# Mutating a nanobody against a sulfatase-modifying factor enzyme-like protein

The target is a bacterial sulfatase-modifying factor enzyme-like domain-containing protein.

Target sequence: MNKYEVTFDEFDAFCEATGINKPDDRGWGRGKRPVINVSWNDSTAYCNWLSEMENLPKAYDENGSFLDKDGIITSDPSRVVGYRLPTEAEWEYAARGGKLSKGFRYSGSNSADEVAWYLYNSEDELLEGPLSGEDGLKAITENNSRSHEVGTKAPNELGLYDMSGNVWEFCSDWYEAYSSSEQTNPYNDSGSFMVFRGGSWFDIENAVRVAIRSGNSRTFRYYYLGFRVCRTAF

Starting nanobody, numbered sequentially rather than by an antibody scheme: QVQLVESGGGLVQPGGSLRLSCVDSRSLDDVQQVNWYRQAPGKERELVAALDVLGYIKYADSVKGRFTISRDNAKNTVYLQMRDLKPEDTAVYYCNLILFSGGLGGPWGQGTQVTVSS

In silico complex, binder last:
Amino acid sequence: MNKYEVTFDEFDAFCEATGINKPDDRGWGRGKRPVINVSWNDSTAYCNWLSEMENLPKAYDENGSFLDKDGIITSDPSRVVGYRLPTEAEWEYAARGGKLSKGFRYSGSNSADEVAWYLYNSEDELLEGPLSGEDGLKAITENNSRSHEVGTKAPNELGLYDMSGNVWEFCSDWYEAYSSSEQTNPYNDSGSFMVFRGGSWFDIENAVRVAIRSGNSRTFRYYYLGFRVCRTAF
Amino acid sequence: QVQLVESGGGLVQPGGSLRLSCVDSRSLDDVQQVNWYRQAPGKERELVAALDVLGYIKYADSVKGRFTISRDNAKNTVYLQMRDLKPEDTAVYYCNLILFSGGLGGPWGQGTQVTVSS
Repeated sequence: MNKYEVTFDEFDAFCEATGINKPDDRGWGRGKRPVINVSWNDSTAYCNWLSEMENLPKAYDENGSFLDKDGIITSDPSRVVGYRLPTEAEWEYAARGGKLSKGFRYSGSNSADEVAWYLYNSEDELLEGPLSGEDGLKAITENNSRSHEVGTKAPNELGLYDMSGNVWEFCSDWYEAYSSSEQTNPYNDSGSFMVFRGGSWFDIENAVRVAIRSGNSRTFRYYYLGFRVCRTAF
Repeated sequence: QVQLVESGGGLVQPGGSLRLSCVDSRSLDDVQQVNWYRQAPGKERELVAALDVLGYIKYADSVKGRFTISRDNAKNTVYLQMRDLKPEDTAVYYCNLILFSGGLGGPWGQGTQVTVSS
């Protein structure tokens, strides 16, 4: 598991090498800020490119399926050699501190302010008071909430940064409504929604807890979405 | 359980207009972002428009200048005003909400069909 979310410097290098258009930074700046306005598809393409640069077998086929070392589709992440997105289980285990876990609510602390960039602290000054109503919305709007450079909050028990807040992070898993005991399947004919974890600069404190899950389509891009990469240890 | 109801779809000729509505049974006060998606047969669901609580708006390139997203918090309603409709706009349109409270995916509507043909 990489210590940091993928940065604009890193993703821009991929864009320059491949001729893909650079994602919009919303005017916040690039550099060591987490890459935003990327989709799940963009993230897996980056992973495959990174694997190619290191002469590793790619992790994903053109449909987003995992590939093993021989380029054969697998459902087993442990058979994937190249760079990939973490599975949701891997992401949560690492965010909780792994073997060193102290059982924190956020990744590395019970205080969101110590470890996370989130709605109240992701601006030039800390917000106070409720976010509800017209006054709360105005305060949020005027206070320039945004993503921040990676690694500027405290790390978790494993030395991992920003797993709570900053940007939501894509996982390899797709939302499988079929595995829920109360299945309605509005997605059966549209393909899978992909899971993302951790919350963002745009989320309230409760929504940056380690346990929080969200998801959207493989093509969904927004200014609170990024990713980090991992590789199976052999 | 959140219940979203899309409406305003239908059959329209090229160059026509439709206004889609999405009504949430709950208040929009907990809504961080509203989205409209569409899905044509045999294609993936794609983002058409997004409006966040900070007032930032994003449109797909294919609809920019023709579609307008808005919200009316007093009516708990999200709108997609579609103008200058083209046959390639034919799809099922879905409303989706992202909530501050978080959770898996956020609520989705059942969709409303838009068909553009002569």

All structures and binding changes here are computed predictions, unconfirmed by measurement.

## Round 1: D29->Y and L54->R

The binder's D29, in CDR1, makes no lasting contact, while L54, in CDR2, rests against target I140, T141, W201 and F202. For this variant, we'd expect stronger binding than the starting design's, and both mutations are kept.

Y29 lies against target G133, E134 and L137. R54 retains target T141 and F202 and hydrogen-bonds to the backbone of N143. Either may help: the ring covers new surface, and arginine adds a polar tip to a long nonpolar stem.

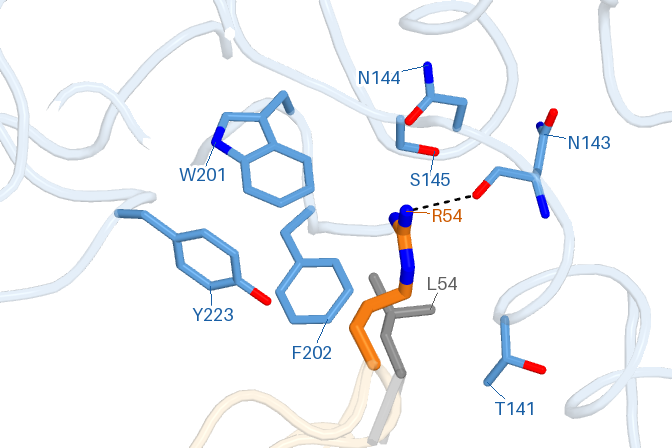
L54->R near target T141, N143 and F202, with the old side chain gray, the new one orange and target residues blue. In every panel, a dashed line is a polar contact in that particular model; the text goes by what most predictions agree on, which may be fewer bonds.

## Round 2: F100->L and G103->W

In CDR3, F100 sits among target L119, L137, I140 and I204, and G103 grazes W168 and I212 to S214. Predicted affinity turns out far lower, so both mutations are dropped.

No reliable pose emerges. Leucine may underfill the hydrophobic patch, or tryptophan may crowd a spot suited to glycine.

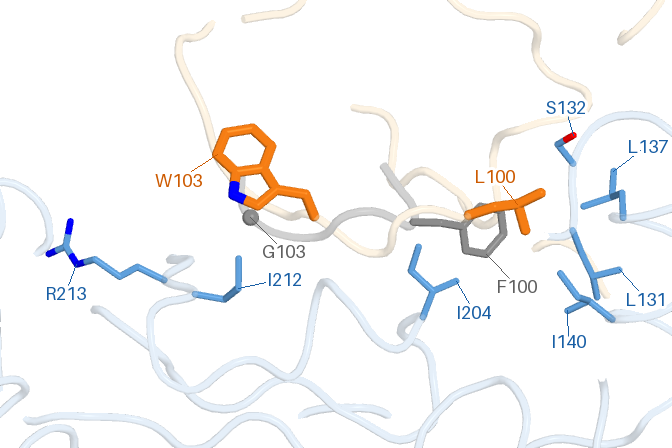
F100->L and G103->W with target L137, I140, I204 and R213.

## Round 3: Y29->R and A50->R

Y29 covers target G133, E134 and L137, while A50, in CDR2, just brushes target Y222. The variant is expected to bind far more weakly than the best design so far, and is discarded.

The model cannot place it with confidence. Losing the ring could be responsible, as could forcing a long, charged side chain into alanine's space.

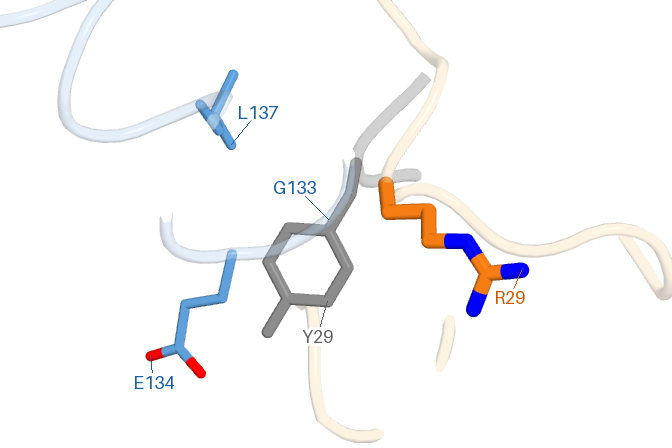
Y29->R, overlaid on the earlier design's pose, with target G133, E134 and L137.

## Round 4: R54->S and F100->M

R54 touches target T141, F202 and the N143 backbone, and F100 occupies the hydrophobic patch around target I140. Here's what the pair does in the prediction: it lowers affinity. Neither mutation is kept.

The pose shifts, S54 hydrogen-bonds to target R26 instead, and M100 retains only I140. Serine probably lacks the reach, and methionine the broad face, to replace the old contacts.

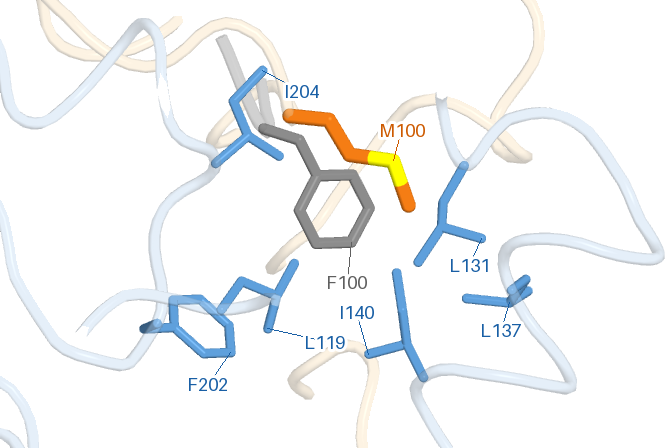
F100->M with target L119, L137, I140 and I204.

## Round 5: D52->N and L104->E

D52, in CDR2, nestles against target F202 and hydrogen-bonds to Y222 and Y223. L104, in CDR3, contacts target Y175, F193, S214 and G215. We'd expect this variant to bind far more weakly than the best design so far, which stands.

No dependable pose is found. Asparagine turns an acceptor oxygen into a donor group, possibly upsetting the tyrosine bonds, while glutamate brings charge to a largely aromatic surface.

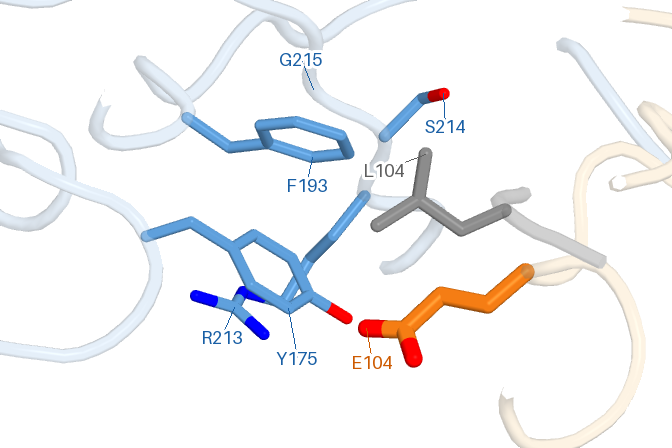
L104->E, overlaid on the earlier design's pose, with target Y175, F193 and S214.

## Round 6: L51->I and Y56->L

In CDR2, L51 skims target Y222, and Y56 leans on target R26, Y222 and Y223. Computed affinity comes out lower, and the pair is set aside.

I51 has no lasting contact, L56 loses target Y222, and binder D52 lets go of Y223. The tyrosine ring may help organize this cluster, though the mutation at 51 could also disturb it.

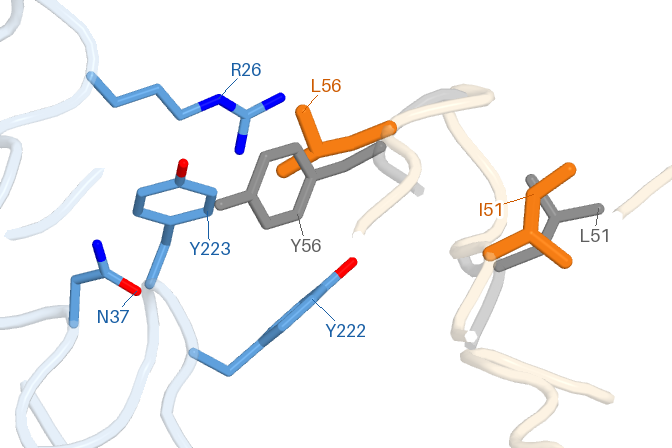
Y56->L and L51->I with target R26, Y222 and Y223.

## Round 7: I98->R and F100->W

I98, in CDR3, scarcely reaches target Y224, while F100 contacts target L119, L137, I140 and I204. The variant is predicted to bind more strongly than the best design so far, and replaces it.

R98 hydrogen-bonds to target S214, and W100 trades L137 for F202. Binder Y56 also gains hydrogen bonds to target N37 and Y222. Arginine's reach and the broader indole ring are both plausible contributors.

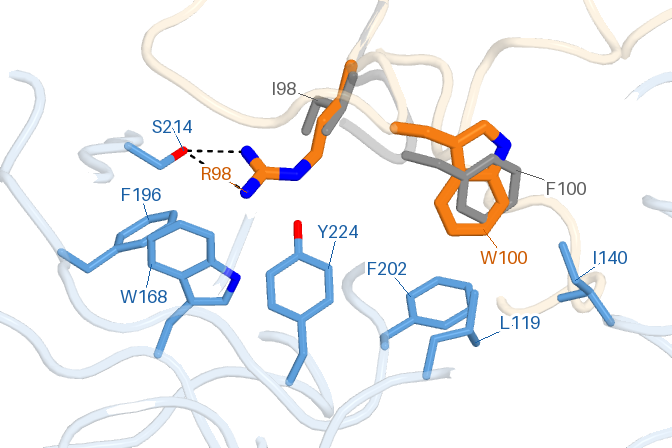
F100->W and I98->R with target L119, I140, F202, S214 and Y224.

## Round 8: R54->K and G105->R

R54 now hydrogen-bonds to the backbone of target I140 and N143, and the backbone of G105, in CDR3, bonds to target Y175. In the model, these mutations leave affinity about unchanged, and they are not adopted.

K54 preserves arginine's backbone bonds, suggesting that either long, positive donor serves. R105 finds no stable partner.

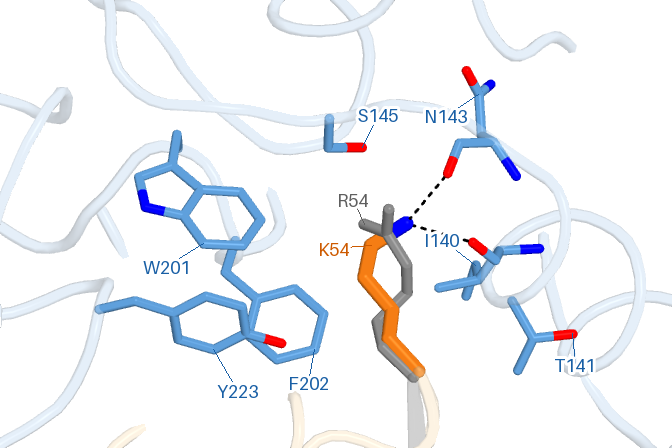
R54->K with target I140, N143, W201 and F202.

## Round 9: Y56->R and R98->L

Y56 engages target R26, N37, Y222 and Y223, while R98 bonds to target S214. For this variant, we'd expect far weaker binding than that of the best design so far, so it is dropped.

Its placement is uncertain. Arginine at 56 might repel target R26, and leucine at 98 has no side-chain donor for S214.

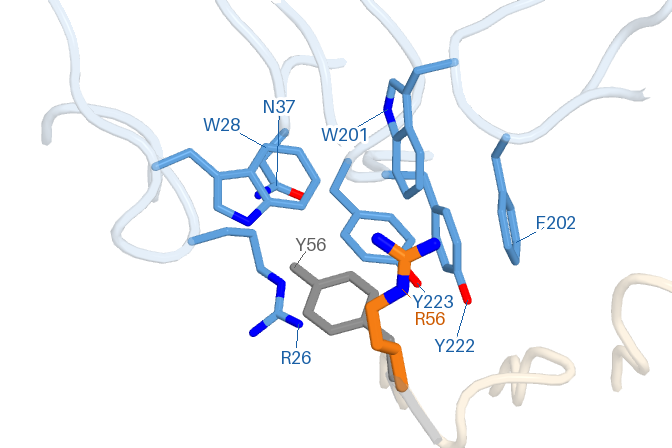
Y56->R, overlaid on the earlier design's pose, with target R26, N37, Y222 and Y223.

## Round 10: V53->L and Y56->F

V53, in CDR2, touches target L137 and F202, and Y56 hydrogen-bonds to target N37 and Y222. Predicted affinity turns out lower, and neither mutation stays.

L53 loses target F202. F56 picks up target W28 but loses N37 and Y222, and binder D52 again releases Y223. The hydroxyl at 56 may matter alongside the ring, although leucine could also fit poorly at 53.

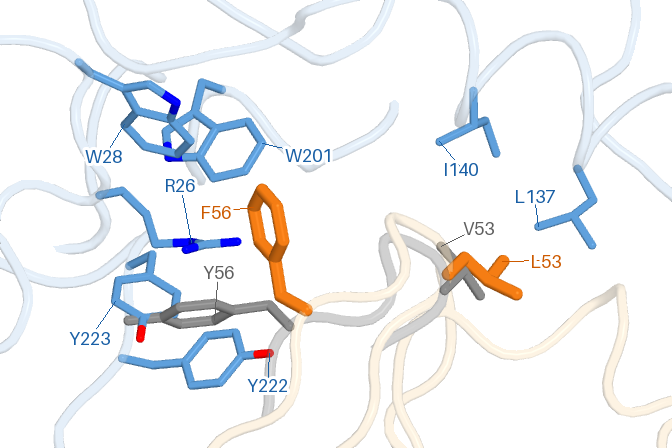
Y56->F and V53->L with target R26, W28, L137 and Y223.

## Round 11: D52->Y and R54->V

D52 bonds to target Y222 and Y223, and R54 to the backbone of target I140 and N143. The variant is expected to bind far more weakly than the best design so far, and is rejected.

No convincing pose results. Tyrosine may be too bulky for aspartate's niche, and valine's side chain cannot form arginine's hydrogen bonds.

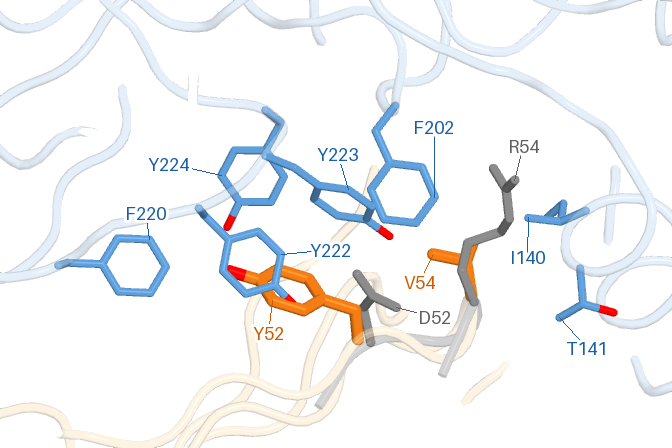
R54->V and D52->Y, overlaid on the earlier design's pose, with target I140, F202, Y222 and Y223.

## Round 12: Y29->N and W100->V

Y29 rests on target G133, E134 and L137, and W100 spans target L119, I140, F202 and I204. Here's the modelled effect: affinity falls sharply. Both aromatics therefore stay.

The binder shifts, N29 loses target L137, and V100 touches only L131 and I140. The smaller side chains probably leave too much hydrophobic surface uncovered.

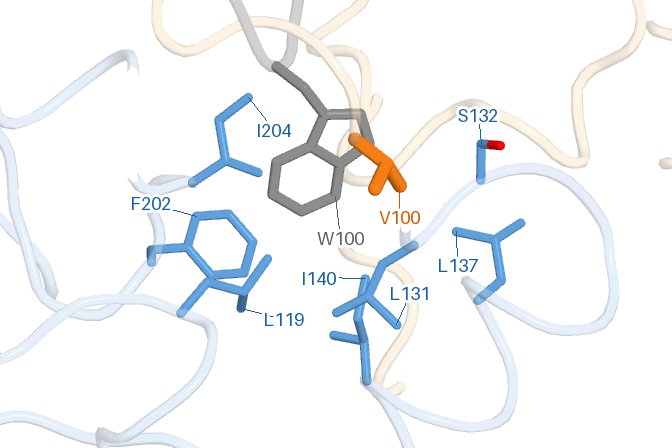
W100->V with target L119, L131, I140, F202 and I204.

## Round 13: L28->K and K58->P

L28, in CDR1, has no persistent contact. K58, in CDR2, bonds to target N37 and lies against Y222. We'd expect stronger binding than that of the best design so far, and both mutations carry forward.

K28 forms a salt bridge with target E134 and touches L137, while P58 keeps Y222 but gives up N37. Binder Y29 gains a hydrogen bond to E134, and framework E44 pairs with target R218. The new charge pairs may explain the gain, and proline might also stiffen the backbone.

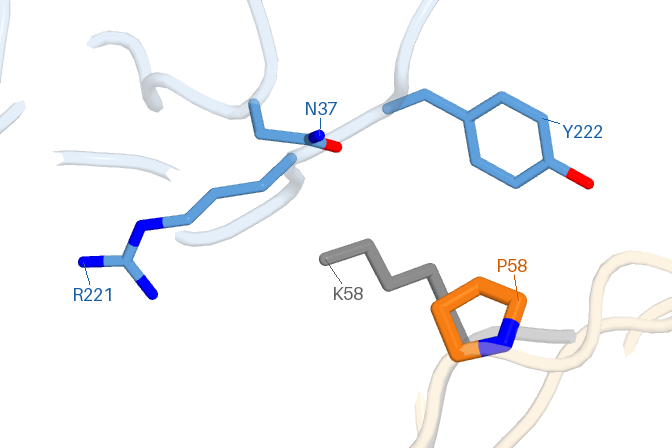
K58->P with target N37, R221 and Y222.

## Round 14: Y29->V and A50->D

Y29 covers target G133, E134 and L137 and bonds to E134, while A50 now rests on target Y222. Computed affinity comes out lower, so the pair is dropped.

V29 makes no lasting contact, and binder K28 loses target L137. D50 still touches target Y222. Valine is probably too short, though a charge beside binder D52 may also be costly.

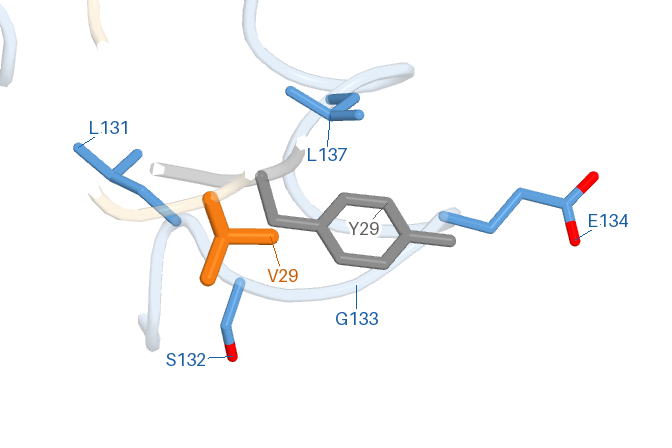
Y29->V with target G133, E134 and L137.

## What this target wants

The best design overall comes from round 13 and carries L28->K, D29->Y, L54->R, K58->P, I98->R and F100->W. It is predicted to bind far more strongly than the start, with moderate confidence in its interface.

Final sequence: QVQLVESGGGLVQPGGSLRLSCVDSRSKYDVQQVNWYRQAPGKERELVAALDVRGYIPYADSVKGRFTISRDNAKNTVYLQMRDLKPEDTAVYYCNLRLWSGGLGGPWGQGTQVTVSS

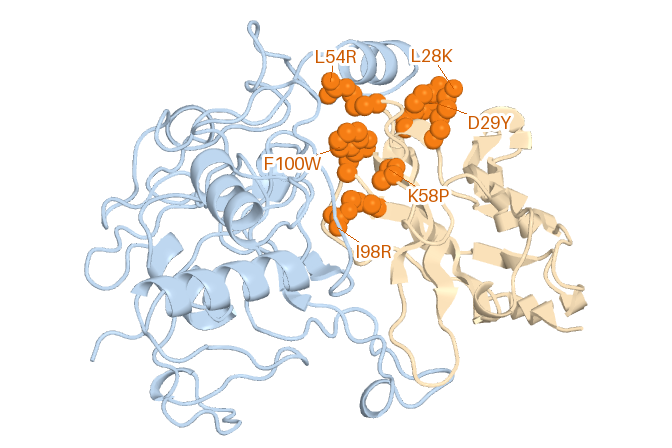
The final complex, with the target pale blue, the binder pale orange and side chains that differ from the start as orange spheres.

Mutations came in pairs, so individual preferences are inferred. The predictions favor large aromatics on hydrophobic surface: binder Y29 against target L137, and W100 across L119, I140, F202 and I204. They favor long, positive side chains at the binder's 28 for target E134, at 54 for the backbone around N143, and at 98 for S214.

Around target F202, Y222 and Y223, they favor keeping binder D52, V53 and Y56, with alanine at 50 and proline accepted at 58. They argue against shrinking 29 or 100, shortening 54, replacing D52 or Y56, and, more tentatively, adding bulk at 103 or charge at 50 or 104.